Side-chain recognition between a nanobody and a flavin reductase

The target is a flavin reductase from Micromonosporaceae, possibly a single domain of it, and the binder is a nanobody (VHH). Structures and binding effects here are model predictions, so experiments might show something different.

Target sequence: MEHNPDRPSWRCGVCGLPWPCDPAREHLARGRNRVDLAVLMWDHLEEAARDMPQAPASDLFDRFLRWTS

Starting nanobody: QVQLVESGGGLVQPGGSLRLSCAASGFTFSSYSMGWFRQDPGKEREFVAALIISLNLAAYADSVKGRFTISRDNAKNTLYLQMNNPKPEDTAVYYCARGKGGHPSIVPELYDYWGQGTQVTVSS

Backbone model:
């Protein structure tokens, strides 16, 4: 089972935690250097911001980007 | 040509304050996300703070949140880092950097132009 987000909630469809969950983070990082990962996660942050306009931008930054370094 | 010039570094006592400035030229300053990074000898550059235009957000590393403030003055083409309550662990060379395109992030590779750096030393 792949840990993908259910939209528009962005909860993991497998474990129910906020995506990206730990297994998703592991999968997203696999085979990507940190630059490609950061670009990918930026893309997802923009999608999530459109789906969740009430979410503070700082929370989305912490959730989607902080772990990619 | 793009230039970023940091100033304001120096020796500061723990609990004091220091303001770093970054004078920008050669590009439309207001159109770019900007960031501050720092580097200890023998280590990679570490994210400190960024102004992210697409999110209208000032983002911070956890280690400086609540103590440092990033800001910009678009009329003066200047980026600032206000460093309040600095700690010995904040001792580093601080770099101003311009974000590439629309993807500024916490990784240095997503910044295309860098200043020469300014040394900040927090006495122990």
């Amino acid at each position: 089972m792949e840990h993908n987000p259910d939209r528009p909630s962005w909860r993991c469809g497998v474990c129910g935690l906020p995506w990206p969950c730990d297994p998703a983070r592991e999968h997203l990082a696999r085979g990507r250097n940190r630059v490609d990962l950061a670009v990918l996660m930026w893309d997802h942050l923009e999608e999530a911001a459109r789906d969740m306009p009430q979410a503070p931008a700082s929370d989305l930054f912490d959730r989607f980007l902080r772990w990619t370094s | 040509q793009v230039q970023l010039v940091e100033s304001g570094g120096g020796l500061v006592q723990p609990g004091g304050s220091l303001r770093l400035s970054c004078a920008a030229s050669g590009f439309t300053f207001s159109s770019y996300s900007m960031g501050w990074f720092r580097q200890d000898p023998g280590k990679e550059r570490e994210f400190v703070a960024a102004l992210i235009i697409s999110l209208n957000l000032a983002a911070y590393a956890d280690s400086v949140k609540g103590r440092f403030t990033i800001s910009r003055d678009n009329a003066k083409n200047t980026l600032y880092l206000q460093m309040n309550n600095p700690k010995p662990e904040d001792t580093a060379v601080y770099y101003c950097a311009r974000g590439k395109g629309g993807h500024p992030s916490i990784v240095p590779e997503l910044y295309d132009y860098w200043g020469q750096g300014t040394q900040v030393t927090v006495s122990s």

Residues are numbered sequentially along each chain, without an antibody numbering scheme.

The starting design sits against a largely helical surface. In CDR2, I52, L55, L57 and A59 cover a hydrophobic patch around target W42, L45 and F61. CDR3 lies alongside, with H103, P104, I106, V107 and L110 spread over target R34, V39, W42, F61, R66 and S69. Binder E44 and E109 form salt bridges with target R34, and binder D62 forms one with target R66. Each mutant carries substitutions in the nanobody and is compared with the baseline, the best design up to that point.

1. H103L replaces a CDR3 histidine that rests against target V39 and W42. In the model, it renders the binder far less sticky toward the target. The mutant cannot be placed reliably, so its contacts are unknown. Leucine is hydrophobic like these neighbors, but the site or the loop may need histidine's flat, polar ring.

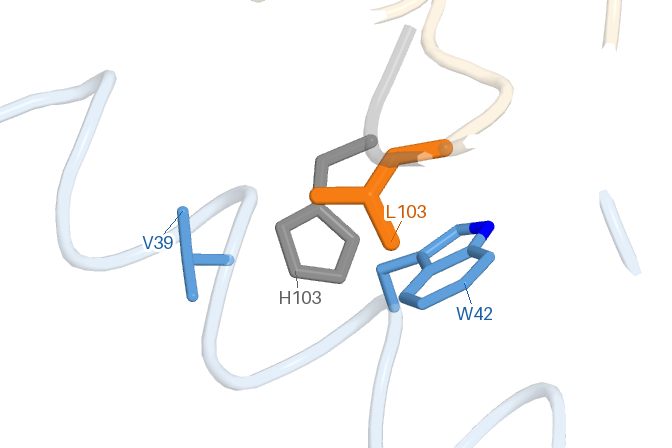
H103L beside target V39 and W42, with the old side chain gray, the new one orange and target residues blue. These views use one predicted model apiece and draw its polar contacts as dashes; some don't hold up in repeat predictions, and the text doesn't count them.

2. E109W replaces the CDR3 glutamate that pairs with target R34 and touches V35. If you make this substitution, predicted binding goes down sharply. Again no dependable binding arrangement emerges. A bulky, neutral indole cannot form the salt bridge, which is a plausible cause.

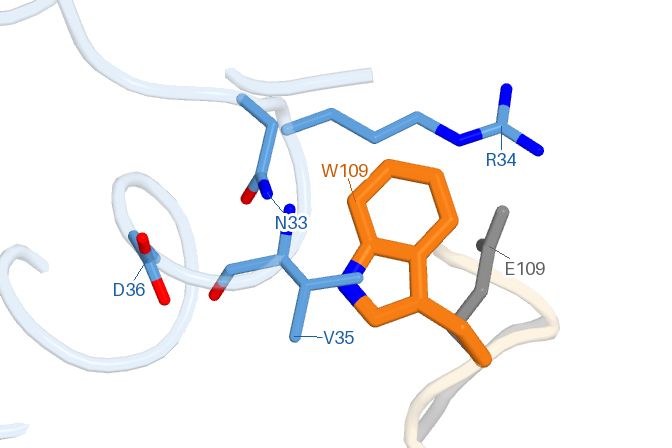
E109W, laid onto the starting design's pose, near target R34, V35 and D36.

3. I52V shortens a CDR2 residue that contacts target W42 and F61, while S105T enlarges a CDR3 residue that only grazes target A38. This mutant's predicted engagement with the target remains about steady. V52 keeps W42 but no longer reaches F61, and T105 settles against A38. A small loss may offset a small gain, or neither may matter. The starting design stays the baseline.

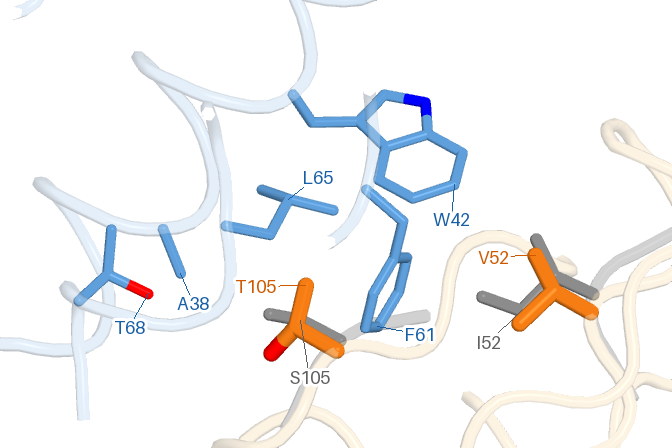
I52V and S105T with target A38, W42, F61 and L65.

4. S105P puts proline in place of the same serine at the edge of target A38. Here the substitution raises predicted binding, and it enters the baseline. P105 lies against target W42 and L65, and its neighbor P104 gains target A38, V39 and L65. In exchange, H103 leaves target W42, and I106 leaves target R66 and S69. Consecutive prolines probably stiffen the loop in a shape that presses their nonpolar rings into the hydrophobic surface.

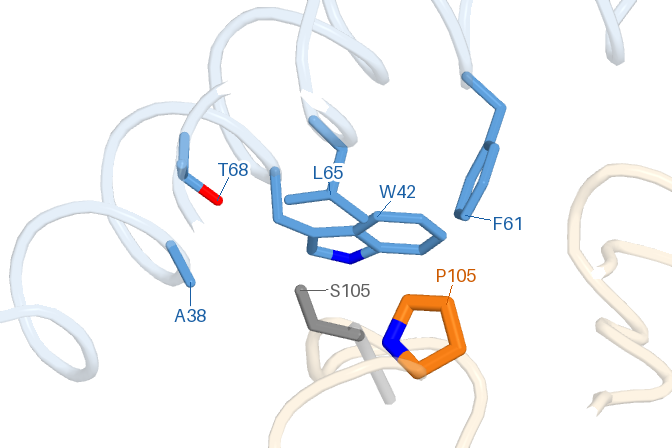
S105P among target A38, W42, F61 and L65.

5. E109D shortens the glutamate paired with target R34 while keeping its charge. The mutant's computed affinity decreases relative to the baseline. D109 touches target V35, but the salt bridge is gone. The acid apparently needs glutamate's extra methylene to reach the arginine.

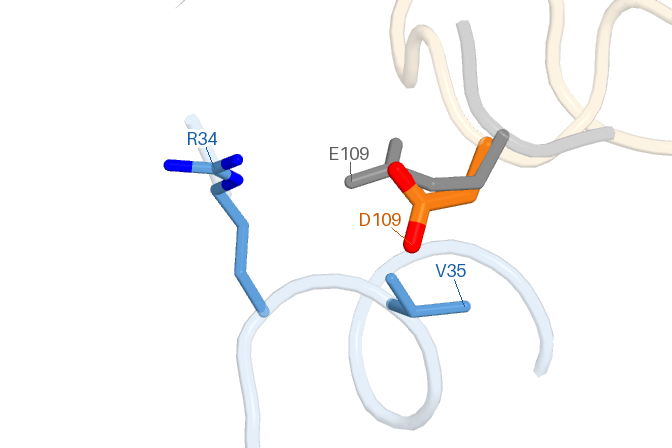
E109D next to target R34 and V35.

6. E109W returns, now alongside P105, again replacing a partner of target R34. It is predicted to render the binder much less sticky. W109 finds no lasting hold on the target, and a new contact between I106 and target A38 does not compensate. With the aspartate result, this suggests that position 109 needs both charge and reach.

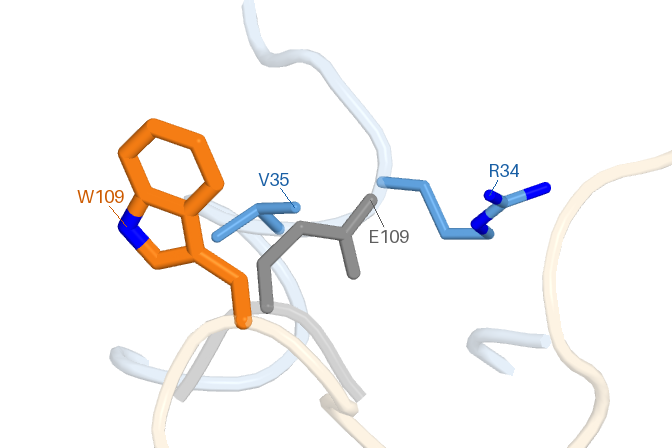
E109W with target R34 and V35.

7. G102Y replaces a CDR3 glycine that brushes target W42 and E46, and P104I replaces the proline nestled among target A38, V39, W42 and L65. If you make both, modelled binding falls steeply. Y102 only skims W42 despite its size, and I104 keeps the proline's partners except L65. Either substitution could distort the loop, and their effects cannot be separated.

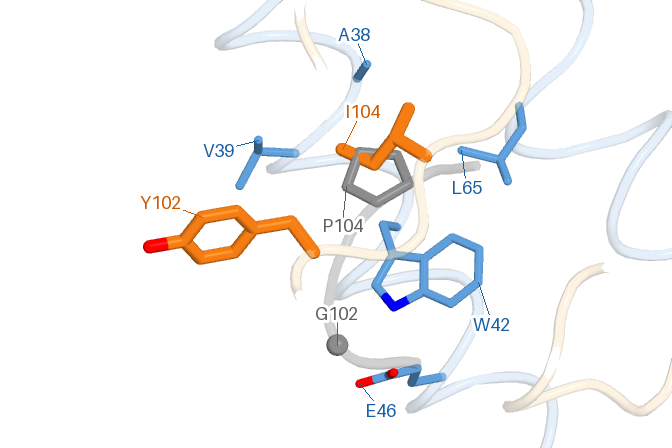
G102Y and P104I with target A38, V39, W42, E46 and L65.

8. P104V alone exchanges that proline, in contact with target A38, V39, W42 and L65, for a branched residue of similar size. Engagement with the target is predicted to fade. V104 retains A38, W42 and L65 but misses V39. Since valine is also nonpolar, the missing ingredient may be the ring's shape and its restraint on the backbone.

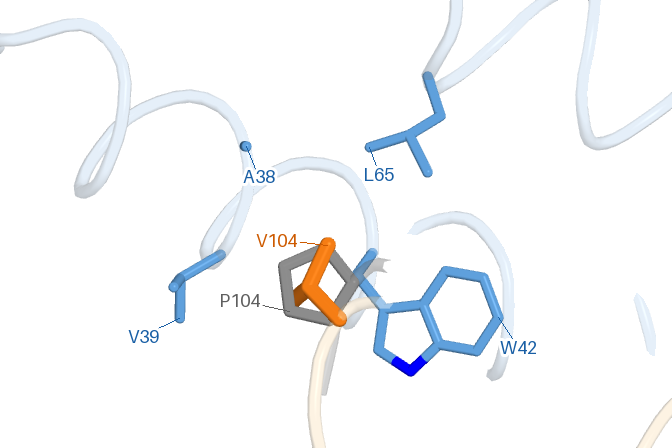
P104V amid target A38, V39, W42 and L65.

9. S33D changes a CDR1 serine with no persistent target contact, and G102N changes the glycine lying loosely by target W42 and E46. Here the pair raises computed binding, and both are carried forward. D33 stays off the target, while N102 hydrogen-bonds to W42 and E46. An amide suits that spot because it can accept a bond from an indole NH and donate one to a carboxylate. This is an attractive explanation, but neither substitution is tested alone, and D33 may contribute indirectly.

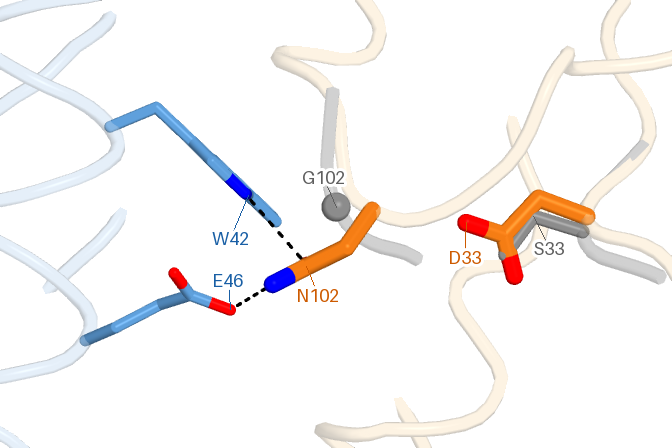
S33D and G102N, with target W42 and E46.

10. N102D turns the amide bonded to target W42 and E46 into an acid, and P104V again replaces the proline among target A38, V39, W42 and L65. Predicted affinity drops below the baseline's. V104 keeps the proline's partners, but D102 disengages and binder L55 loses target L45. Aspartate lacks the amide's donor and may be repelled by E46. However, P104V was already unfavorable alone, so the cost of N102D is uncertain.

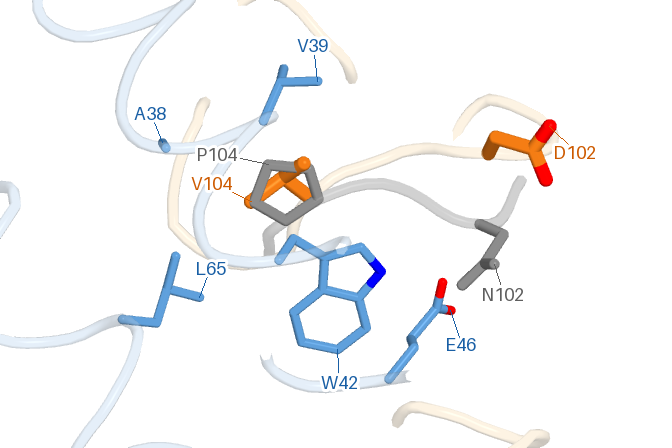
N102D and P104V with target A38, V39, W42, E46 and L65.

11. N102I replaces the hydrogen-bonding partner of target W42 and E46, and I106W enlarges a CDR3 residue seated against target F61 and L65. Together they render the binder far less sticky in the model. No trustworthy pose results. Isoleucine's side chain cannot hydrogen-bond, and tryptophan may be too large, but the blame cannot be divided.

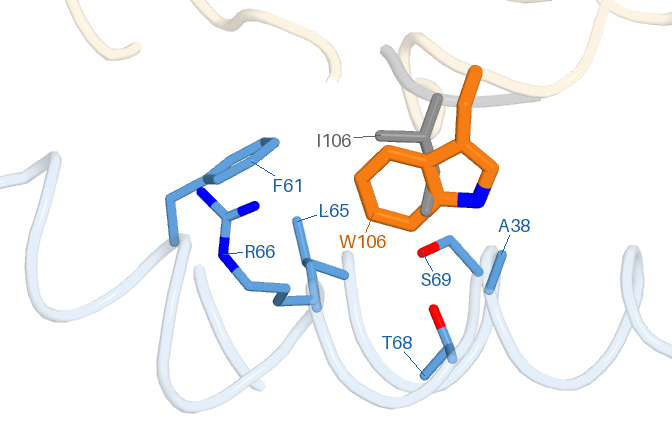
I106W near target A38, F61, L65, R66 and S69.

12. I52L moves the branch point of a residue touching target W42, and I106W again replaces the isoleucine against target F61 and L65. If you make these two, expected binding goes down greatly. L52 adds F61, and W106 adds target S69. Elsewhere, binder L55 loses target L45, binder D62 loses its close packing with target R66, and N102 bonds to W42 through its backbone instead of its side chain. The indole may push the interface out of register, although I106W is never isolated.

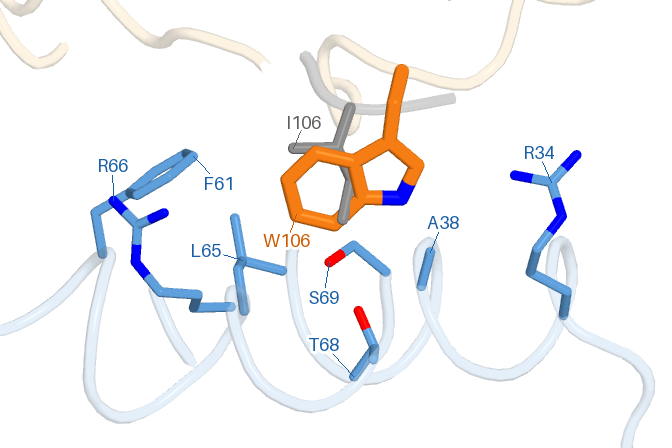
I106W with target A38, F61, L65, R66 and S69.

13. P104Q puts a flexible, polar side chain where proline meets target A38, V39, W42 and L65. The mutant's predicted engagement fades drastically. Q104 hydrogen-bonds to the backbone of A38 and still touches A38 and L65, but it gives up V39 and W42. N102 also loses its bonds to target W42 and E46. The new hydrogen bond seems a poor trade for a snug nonpolar fit that also positions nearby residues.

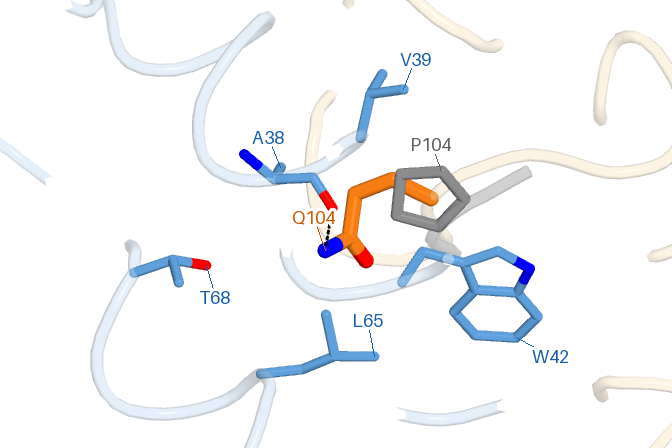
P104Q beside target A38, V39, W42 and L65.

14. P104Q and P105L replace both prolines, which between them cover target A38, V39, W42, F61 and L65. Here the substitutions lower modelled binding by a wide margin. Q104 retains only A38, L105 drifts off the target, N102 loses its hydrogen bonds, and I106 leaves L65. H103 regains target W42 and V107 regains target R34, which suggests a rearranged loop. P104Q is very costly alone, so the share due to P105L is unclear.

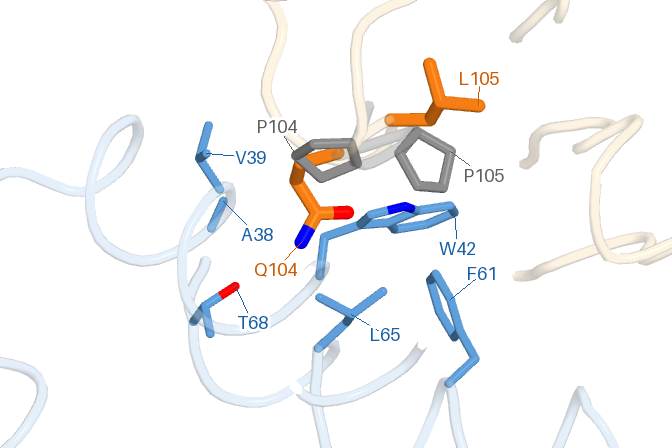
P104Q and P105L with target A38, V39, W42, F61 and L65.

15. I52Y introduces an aromatic ring at the CDR2 position touching target W42. Computed affinity decreases relative to the baseline. Y52 still meets W42 and binder L57 now does too, but L55 loses target L45 and N102 loses target E46. The larger ring probably nudges its neighbors out of place.

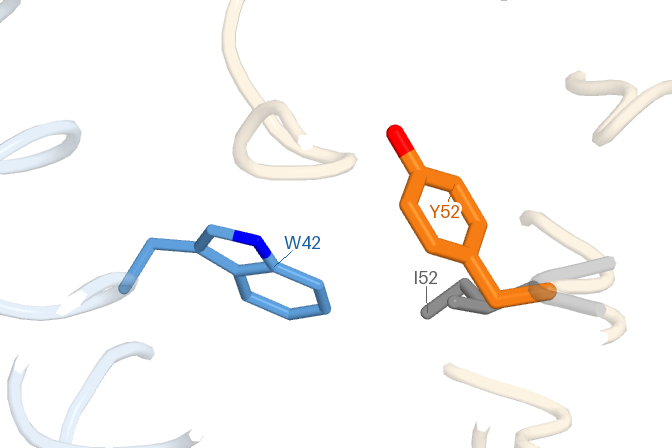
I52Y against target W42.

16. P104V is tried alone once more, now with D33 and N102 present, replacing the proline against target A38, V39, W42 and L65. It renders the binder less sticky in the prediction. V104 preserves those contacts, yet N102 loses its bonds to target W42 and E46, and L55 loses target L45. This supports the inference that proline organizes the loop as well as filling space.

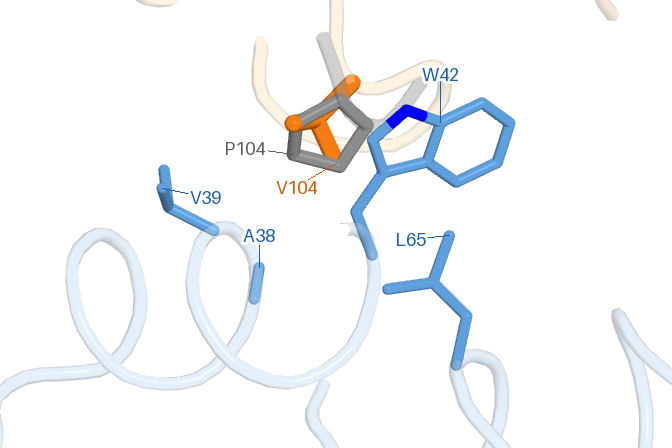
P104V with target A38, V39, W42 and L65.

17. G99L adds a side chain near the start of CDR3, where glycine has no regular contact with the target. If you make this substitution, predicted binding goes up, and L99 joins the baseline. The leucine also stays clear of the target, so the contacts do not explain the gain. It may restrict the loop's motion or support it from within the nanobody.

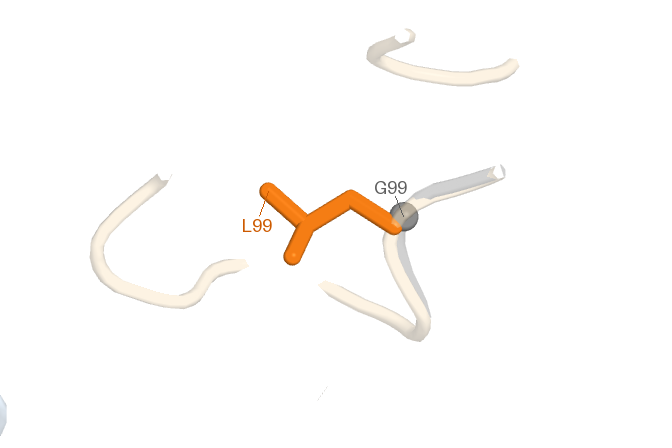
G99L, with no target residue close enough to be drawn.

18. P105M replaces the proline against target W42 and L65, and L110I alters a CDR3 leucine that just reaches target V39. The mutant's engagement is expected to weaken greatly. M105 keeps W42 and L65 and adds target F61, while I110 loses touch with the target. E109 gains target V35, but I52's contact and N102's hydrogen bond with W42 both disappear. Losing proline's rigidity is a plausible cause, though L110I may share responsibility.

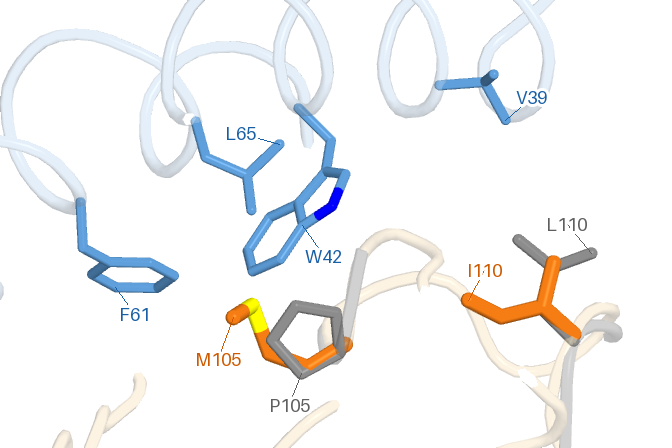
P105M and L110I with target V39, W42, F61 and L65.

The best design overall is mutant 17, which carries S33D, G99L, G102N and S105P. It is predicted to bind far better than the starting design, with a confidently modelled interface.

Final nanobody: QVQLVESGGGLVQPGGSLRLSCAASGFTFSSYDMGWFRQDPGKEREFVAALIISLNLAAYADSVKGRFTISRDNAKNTLYLQMNNPKPEDTAVYYCARLKGNHPPIVPELYDYWGQGTQVTVSS

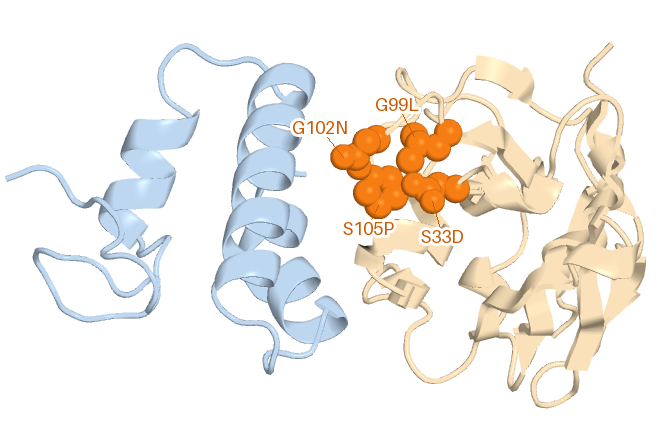
The final complex, with the target pale blue, the binder pale orange and the side chains that differ from the start as orange spheres.

For this target, the predictions favor compact nonpolar side chains over the helical patch around its W42, F61 and L65. Binder P104 and P105 form the center, probably supplying both fit and rigidity, with I106 against target F61 and L65 and V107 against target V35. From CDR2, I52, L55, L57 and A59 cover target W42, L45 and F61. Leucine is favored over glycine at binder position 99, although it lies outside the interface.

Around this core, the predictions favor polar groups of the proper length and charge. Binder E109 reaches target R34, and a neutral amide at 102, introduced together with D33, bridges target W42 and E46. In the framework, binder D62 pairs with target R66, the backbone of binder Y60 hydrogen-bonds to that arginine, and binder K65 pairs with target D62 despite lying near R66's like charge. These framework positions are untested by substitution.

The predictions disfavor replacing P104, shortening or neutralizing E109, leucine at 103 and tyrosine at 52. Tryptophan at 106, leucine or methionine at 105, and tyrosine, isoleucine or aspartate at 102 also appear unpromising, though each is seen only in combination. Added bulk or a new contact tends not to pay when it disturbs the fit of neighboring residues.